# Nanobody variants against a YunG family protein

The target is a YunG family protein from Bacillales.

Target sequence: MNNINHEKILKALFEAWSIESSSKWTVSNPASGQCGVTAIVIQEIFGGEIVRTKISDGAWHYYNEIHHRRYDFTESQFDVAPQYEDIRSTREEAFSDTNLDQYTYLIKSFKNALGMV

Starting nanobody, numbered sequentially along the chain: QVQLVESGGALVQPGGSLRLSCAASGFTSSILLARWYRQAPGKEREWVAGMIFSIDIASYEDSVKGRFTISRDDARNTVYLQMNSLKPEDTAVYYCNVYAVEHYWGQGTQVTVSS

In silico complex, binder last:
Amino acid sequence: MNNINHEKILKALFEAWSIESSSKWTVSNPASGQCGVTAIVIQEIFGGEIVRTKISDGAWHYYNEIHHRRYDFTESQFDVAPQYEDIRSTREEAFSDTNLDQYTYLIKSFKNALGMV
Amino acid sequence: QVQLVESGGALVQPGGSLRLSCAASGFTSSILLARWYRQAPGKEREWVAGMIFSIDIASYEDSVKGRFTISRDDARNTVYLQMNSLKPEDTAVYYCNVYAVEHYWGQGTQVTVSS
């Protein structure tokens, strides 16, 4: 079993997220609007699948499945955790939630926060 | 077991000060985000202050800016809200929220500002 370090990844994400990775970023909710761009960046670096579930406002919420384990690195944006359905998704579908500038910013800032540069 | 306990709420005169504490115990994960909320009778809970621990940045709701300060003591695993120049409008139950892999809430501490 290949275990990823959930806490280290979360810490690096809280450091990396900014208004540059989502227009909804705030100090009170840094993960807001980050789910698509974060799911893509995590899959790029750690592999696995992108999965999704429908949330209460009808929008899609994107997250990761790595070695058959669910990881929602942007769960902190919700007061109540989503009902996770783990529906298989794609990078293309998750990218509809973000853009090239946000992706380019986050992958660079996250790698830097992890000490990968 | 994980616990998050607020303390420091009291009855205070207008213009007074209080310091609220939010003591975390039993956590196995690092706190990444801390927030203070308040709820006045008959009103919705509203955000007051927040802090992202990894980058040491705080933010405040406009009506408390310059009067309230969020801070932390990592050695004691405790979050604080220093409240100065208190007004009757600050009367509420104050709640602490932290994120450490999951969200945790305290049960609240009552602040009453009255002559």
């Amino acid at each position: 079993m290949n275990n990823i370090n959930h806490e280290k990844i979360l810490k690096a994400l809280f450091e990396a997220w900014s208004i540059e990775s989502s227009s909804k970023w705030t100090v009170s909710n840094p993960a807001s609007g980050q789910c698509g761009v974060t799911a893509i960046v995590i899959q790029e670096i750690f592999g696995g699948e992108i999965v999704r579930t429908k949330i209460s406002d009808g929008a899609w919420h994107y997250y990761n499945e790595i070695h058959h384990r669910r990881y929602d690195f942007t769960e902190s944006q919700f007061d109540v955790a989503p009902q996770y359905e783990d529906i298989r998704s794609t990078r293309e579908e998750a990218f509809s939630d973000t853009n090239l500038d946000q992706y380019t910013y986050l992958i660079k800032s996250f790698k830097n926060a992890l000490g990968m540069v | 077991q994980v616990q998050l306990v607020e303390s420091g709420g009291a009855l205070v005169q207008p213009g007074g000060s209080l310091r609220l504490s939010c003591a975390a115990s039993g956590f196995t994960s690092s706190i990444l985000l801390a927030r203070w909320y308040r709820q006045a009778p008959g009103k919705e809970r509203e955000w007051v202050a927040g802090m992202i621990f990894s980058i040491d940045i705080a933010s405040y709701e406009d009506s408390v800016k310059g009067r309230f300060t969020i801070s932390r003591d990592d050695a004691r695993n405790t979050v604080y809200l220093q409240m100065n120049s208190l007004k009757p409008e600050d009367t509420a139950v104050y709640y602490c929220n932290v994120y450490a892999v999951e969200h945790y809430w305290g049960q609240g501490t009552q602040v009453t500002v009255s002559s």

The structures and effects described here are predictions from a structural model, plausible but unverified by experiment.

## CDR3 and the target's H6–L10 helix face

The first variant makes the binder changes A58T and V101M, which, per the model, probably boost affinity. In CDR3, V101 only grazes the target's H6, E7, L10 and E75, whereas the longer, flexible methionine settles against H6, E7 and L10. Position 58 in CDR2 just brushes target V27 either way, so methionine is the likelier contributor, though it is not tested alone. This becomes the running best.

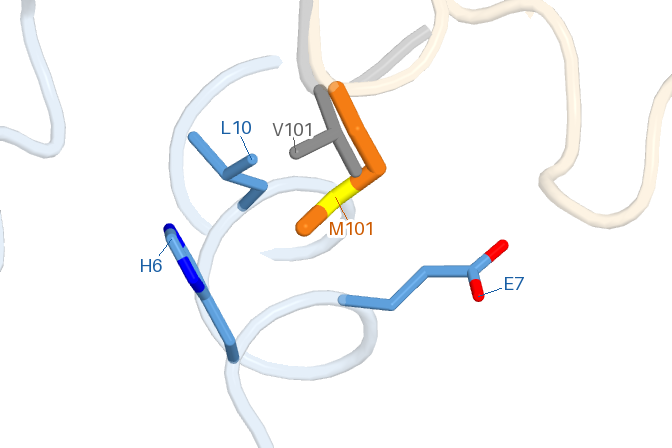
V101M beside target H6, E7 and L10, with the old side chain gray, the new one orange and target residues blue. The close-ups each come from a single predicted structure, whose polar contacts are dashed; a bond that most other predictions lack is treated as absent in the text.

Next come S29F, G50W, I55T and M101K, and there is reason to expect much weaker binding. The model cannot place this variant with confidence, so any explanation is inference. Lysine puts a charge where M101 meets the target's hydrophobic L10, and tryptophan may not fit where G50 sits near target V27. The changes are dropped.

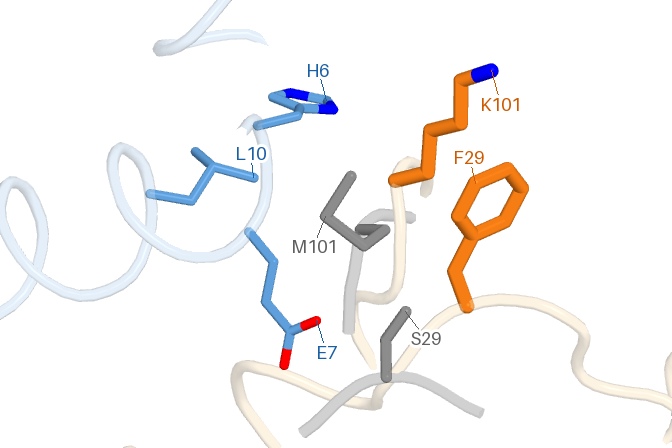
M101K and S29F, shown with target H6, E7 and L10.

## CDR1 and the target's V27–P30 loop

Relative to the running best, L33W is predicted to make the nanobody a better binder. L33 in CDR1 touches target F14 and P30. Tryptophan keeps those contacts, extends to S28, N29 and S76, and hydrogen bonds to the V27 backbone. Its broad ring and NH donor seem well suited to a spot that mixes hydrophobic surface with exposed backbone. Binder H103 loses its hydrogen bond to the target's F78 backbone, apparently an affordable price. W33 is carried forward.

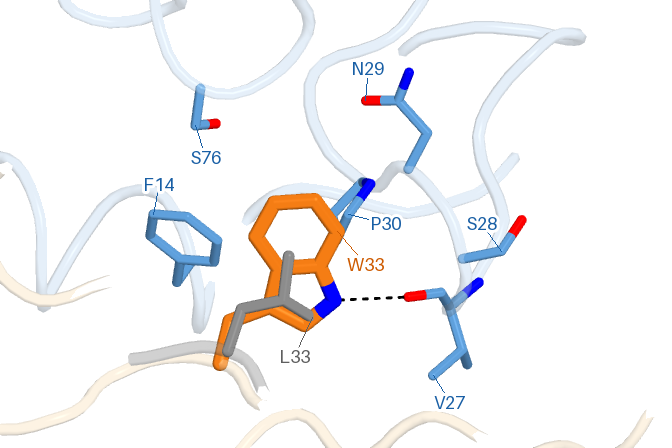
L33W among target F14, V27, S28, N29, P30 and S76.

Combining R35F, S59Y, Y99S and M101L probably lowers affinity sharply, per the model, and no reliable pose emerges. Phenylalanine cannot reproduce R35's hydrogen bond to the target's S28 backbone. Serine lacks the ring that Y99 lays against target F14 and S76, and is probably too short to keep its hydrogen bond to E75. Either could matter, but the blame cannot be divided, and none of the changes is kept.

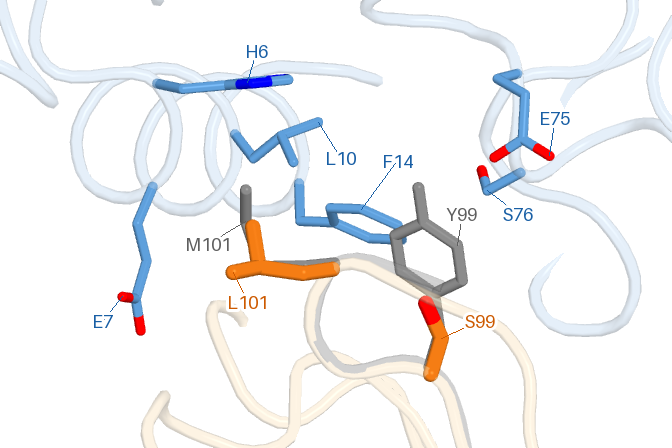
M101L and Y99S overlaid on the earlier design's pose, with target H6, E7, L10, F14, E75 and S76.

With W33Y and S59W, binding is expected to be far weaker, and the binding mode becomes uncertain. Tyrosine is aromatic, but its shape and donor position differ from tryptophan's, so it may fail to cover the target's loop while bonding to the V27 backbone. S59W also adds considerable bulk against that valine. The running best stands.

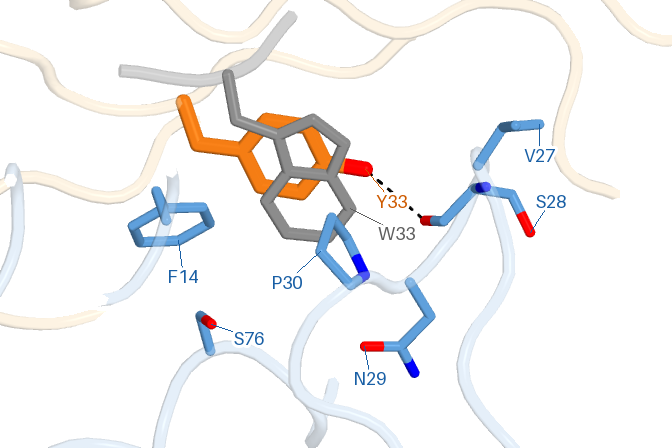
W33Y with target F14, V27, S28, N29, P30 and S76.

Against the running best, W33H, G50M, M101Y and H103N together give a much poorer predicted binder, again without a trustworthy pose. Histidine offers an NH but much less surface than W33. The variant also disturbs M101's fit on the target helix and replaces H103, which hydrogen bonds to the target's S76 backbone. With so much altered, it says little about any one position and is set aside.

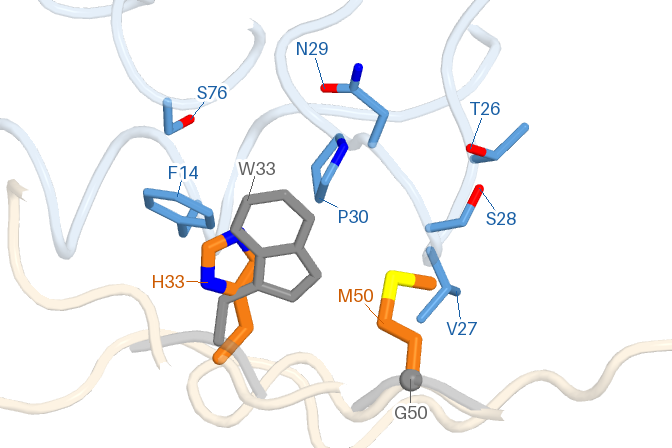
W33H and G50M overlaid on the earlier design's pose, near target F14, T26, V27, S28, N29, P30 and S76.

## CDR2 and the surface around target V27

Per the model, S59R probably leaves affinity about where it is. Serine and arginine both rest against target V27, and the new charged group finds no hydrogen-bond partner on the target. The position seems to accept a long, flexible side chain without rewarding it, so S59 stays.

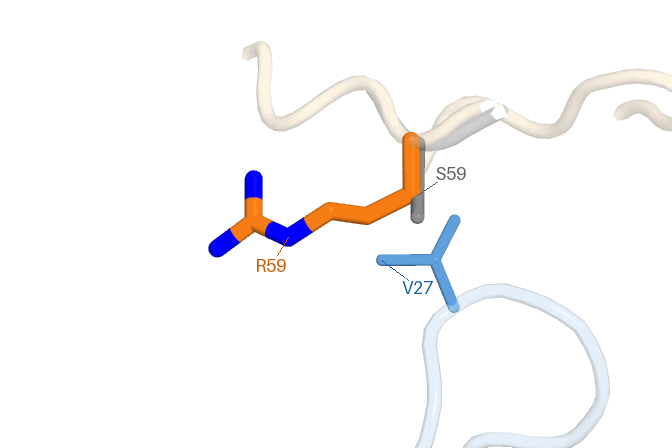
S59R next to target V27.

There is reason to expect that R35K, I52Y, S54G and T58L jointly make binding much weaker. No dependable complex is predicted. Binder I52 normally nestles among target F14, W25, V27 and P30, where tyrosine may be too large. Lysine keeps R35's charge but not its reach or hydrogen-bond geometry toward the target's S28 backbone. Positions 54 and 58 have only glancing contacts to lose. The variant is discarded.

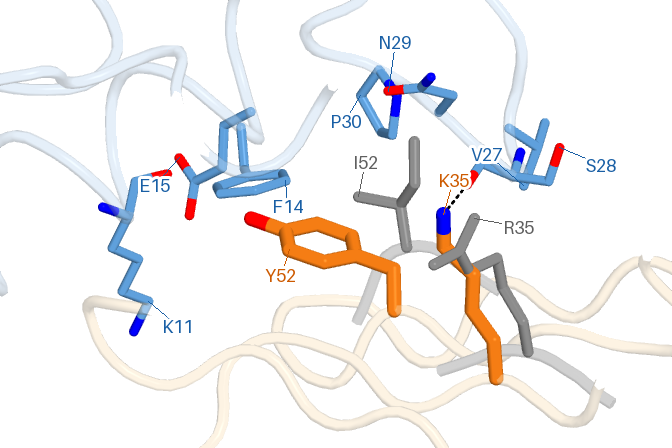
I52Y and R35K with target K11, F14, E15, V27, S28, N29 and P30.

Compared with the running best, W33S, M51L, I57L and Y99W are predicted to yield a far poorer binder. S33 touches only target F14, giving up W33's contacts with the loop and S76. Meanwhile L57 gains packing against target W25 and V27, W99 lies against F14, E75 and S76 but loses the hydrogen bond to E75, and L51 remains marginal. Binder H103 regains its bond to the F78 backbone. The gains evidently fall short, most plausibly because the large ring at 33 is gone, and nothing is retained.

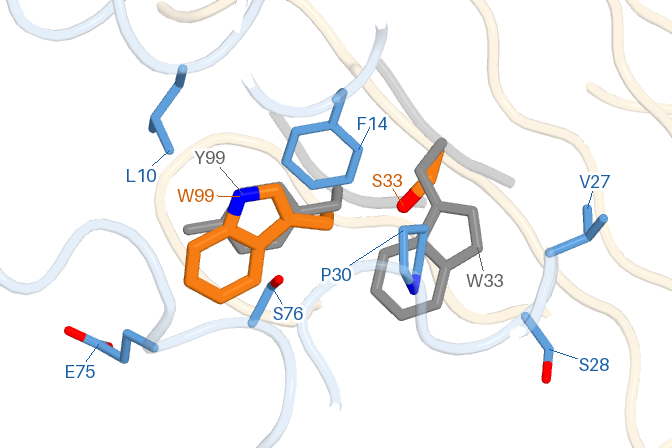
W33S and Y99W with target L10, F14, V27, S28, P30, E75 and S76.

The model suggests that S30G, R35H, I55V and S59R lower affinity substantially. Locally, little looks amiss: G30 keeps a backbone hydrogen bond to target E7, V55 still meets E15, and H35 bonds to the backbone of both V27 and S28. H103 also recovers its bond to target F78. However, the unchanged W33 loses its V27 hydrogen bond and its contacts with S28 and N29. Since S59R is about neutral alone, one reading is that H35 competes with W33 for the loop. The running best is unchanged.

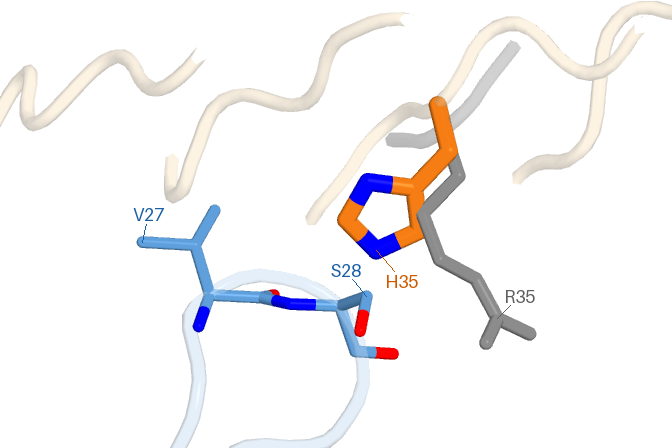
R35H beside target V27 and S28.

## CDR1 along the target's E7–F14 helix

S29H paired with W33L is expected to weaken binding. Binder S29 hardly reaches target E7, while histidine both lies against it and hydrogen bonds to it. Leucine at 33, though, falls back to touching only target F14 and P30. This reverses the earlier L33W gain and probably outweighs anything H29 adds, so the pair is not adopted.

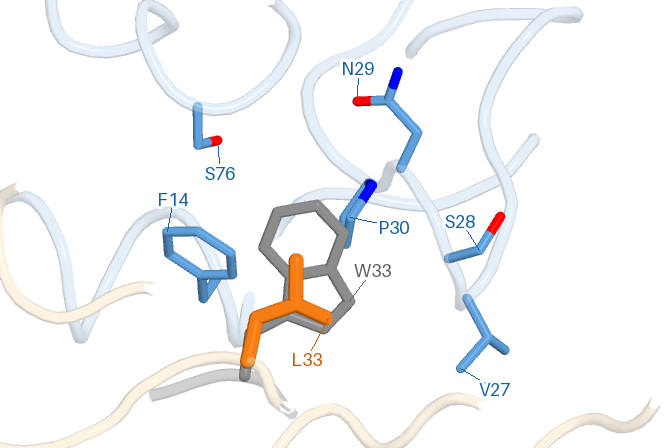
W33L with target F14, V27, S28, N29, P30 and S76.

Relative to the running best, L32M makes a roughly equivalent binder in the prediction. Methionine keeps leucine's contacts with target L10, K11 and F14 and adds E7, while binder S30 picks up a hydrogen bond to K11. Both hydrophobic side chains appear to suit this patch, and the extra contacts bring no clear benefit. L32 is retained.

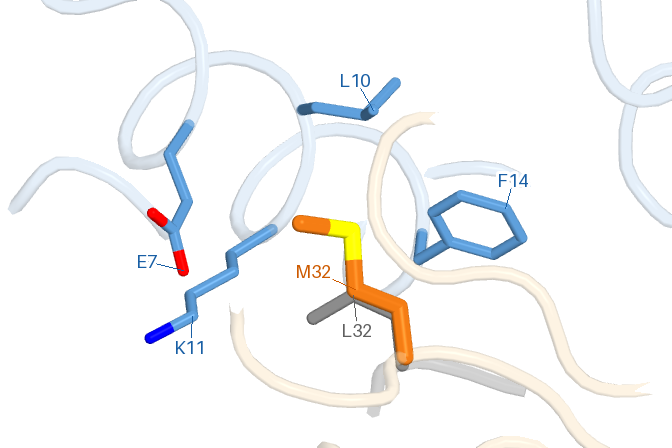
L32M against target E7, L10, K11 and F14.

Per the model, S30R, L32R, M51L and I52R probably cut affinity steeply, leaving no convincing docked arrangement. Arginines might look attractive near the target's E7 and E15. But L32 and I52 both sit against target F14 in largely hydrophobic surroundings, where a charge would be costly to bury, and R32 would also neighbor target K11. These changes go no further.

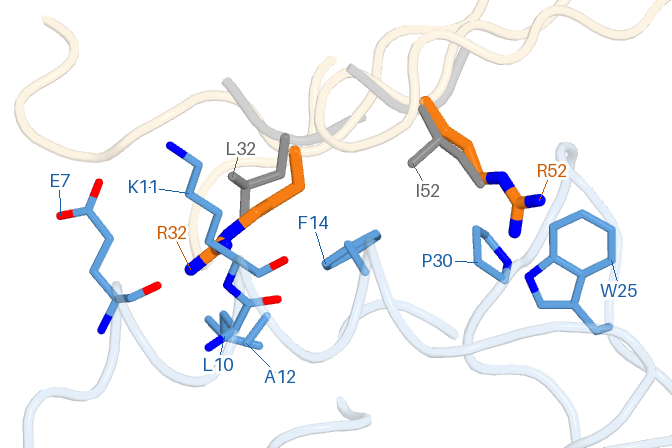
I52R and L32R overlaid on the earlier design's pose, with target E7, L10, K11, A12, F14, W25 and P30.

## The rim and core around target F14

For S29H, S54P, I55T and I57R together, there is reason to expect stronger binding. H29 again packs and hydrogen bonds with target E7, this time with W33 in place. In CDR2, proline turns S54's glancing approach into packing against target F14 and E15, and may stiffen the loop. T55 keeps the E15 contact with a more polar side chain. R57 lies against target W25, a good partner for arginine, whereas I57 only skims V27. No single change can take the credit, and all four enter the running best.

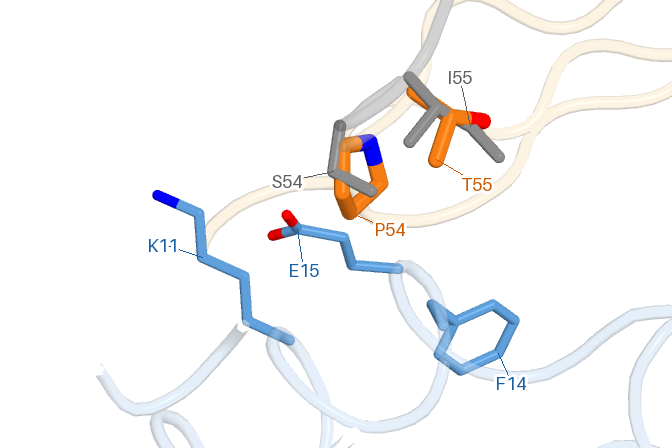
S54P and I55T near target K11, F14 and E15.

Measured against that design in the model, L32I, W33N, R57Y and Y99D make a much poorer binder, whose position on the target is unresolved. Three of the replaced residues, L32, W33 and Y99, surround target F14. Trading two aromatic rings for small polar groups probably strips away much of that packing, and D99 may be repelled by target E75. None is kept.

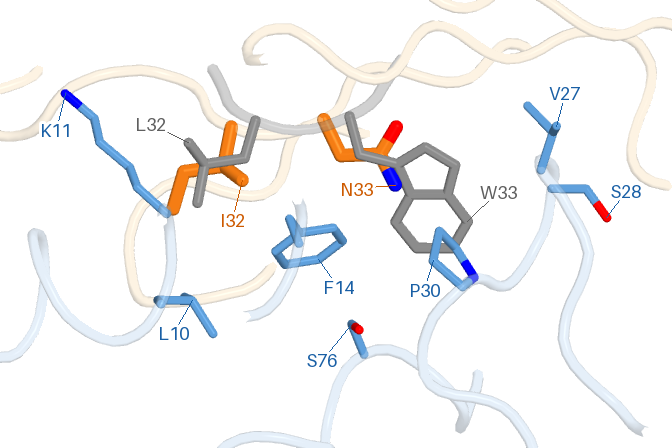
W33N and L32I with target L10, K11, F14, V27, S28, P30 and S76.

The pair S59W and M101N probably lowers affinity a great deal, according to the model. W59 adds target W25 to its V27 contact, but N101 exchanges methionine's packing on H6, E7 and L10 for a hydrogen bond to H6. Elsewhere, binder S30 gains a hydrogen bond to target E7, while H29 loses its packing against E7 and R35 its packing against S28. Lost nonpolar contact at 101 could explain the drop, as could a shift forced by W59. The running best holds.

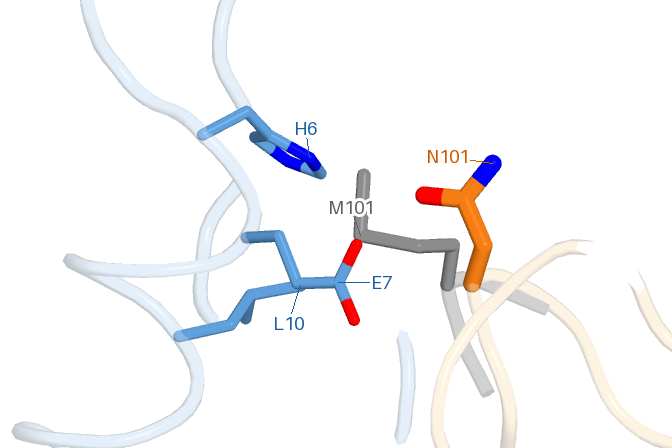
M101N beside target H6, E7 and L10.

S30A, L32E, I52L and Y99S are expected to make binding far weaker, and the model settles on no clear pose. Glutamate brings a charge to L32's patch by target L10 and F14, serine removes Y99's ring, and leucine reshapes the fit at 52. S30A is a less likely culprit, since that residue bonds to target E7 through its backbone. This variant is also dropped.

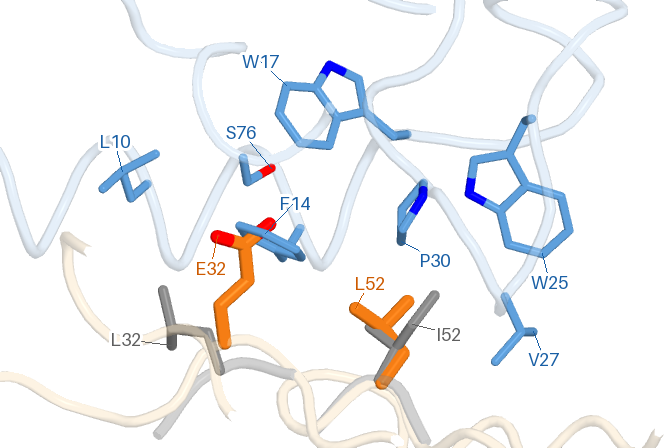
L32E and I52L overlaid on the earlier design's pose, with target L10, F14, W17, W25, V27, P30 and S76.

## What this target wants from a binder

The best design overall carries S29H, L33W, S54P, I55T, I57R, A58T and V101M. It has a confidently modelled interface and is predicted to bind far better than the starting nanobody.

Its sequence is: QVQLVESGGALVQPGGSLRLSCAASGFTHSILWARWYRQAPGKEREWVAGMIFPTDRTSYEDSVKGRFTISRDDARNTVYLQMNSLKPEDTAVYYCNVYAMEHYWGQGTQVTVSS

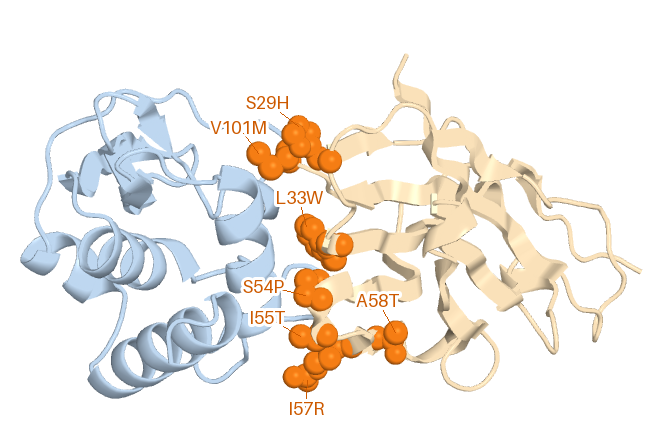
The whole final complex, with the target pale blue, the binder pale orange and side chains that differ from the start as orange spheres.

The predictions favor a hydrophobic core around target F14, built from binder L32, W33, I52 and Y99. Tryptophan at 33 has the clearest support: it improves the design on its own, spanning F14 and the loop while bonding to the V27 backbone. Position 32 accepts leucine or methionine. The preferences for isoleucine at 52, tyrosine at 99 and arginine at 35, which bonds to the target's S28 backbone, rest on combined changes and are less certain.

Around that core, the model favors a long, flexible, nonpolar residue at 101 against target H6, E7 and L10, and retains H103 at the S76 backbone. As a group, it also favors H29 at target E7, P54 and T55 by E15, and R57 against W25.

The predictions argue against shrinking W33, putting charges into the F14 core, or making 101 polar. Aromatics at 59 appear only in much poorer variants, although never alone. Extra contacts at the edge do not appear to compensate for loosening W33's hold on the target's loop.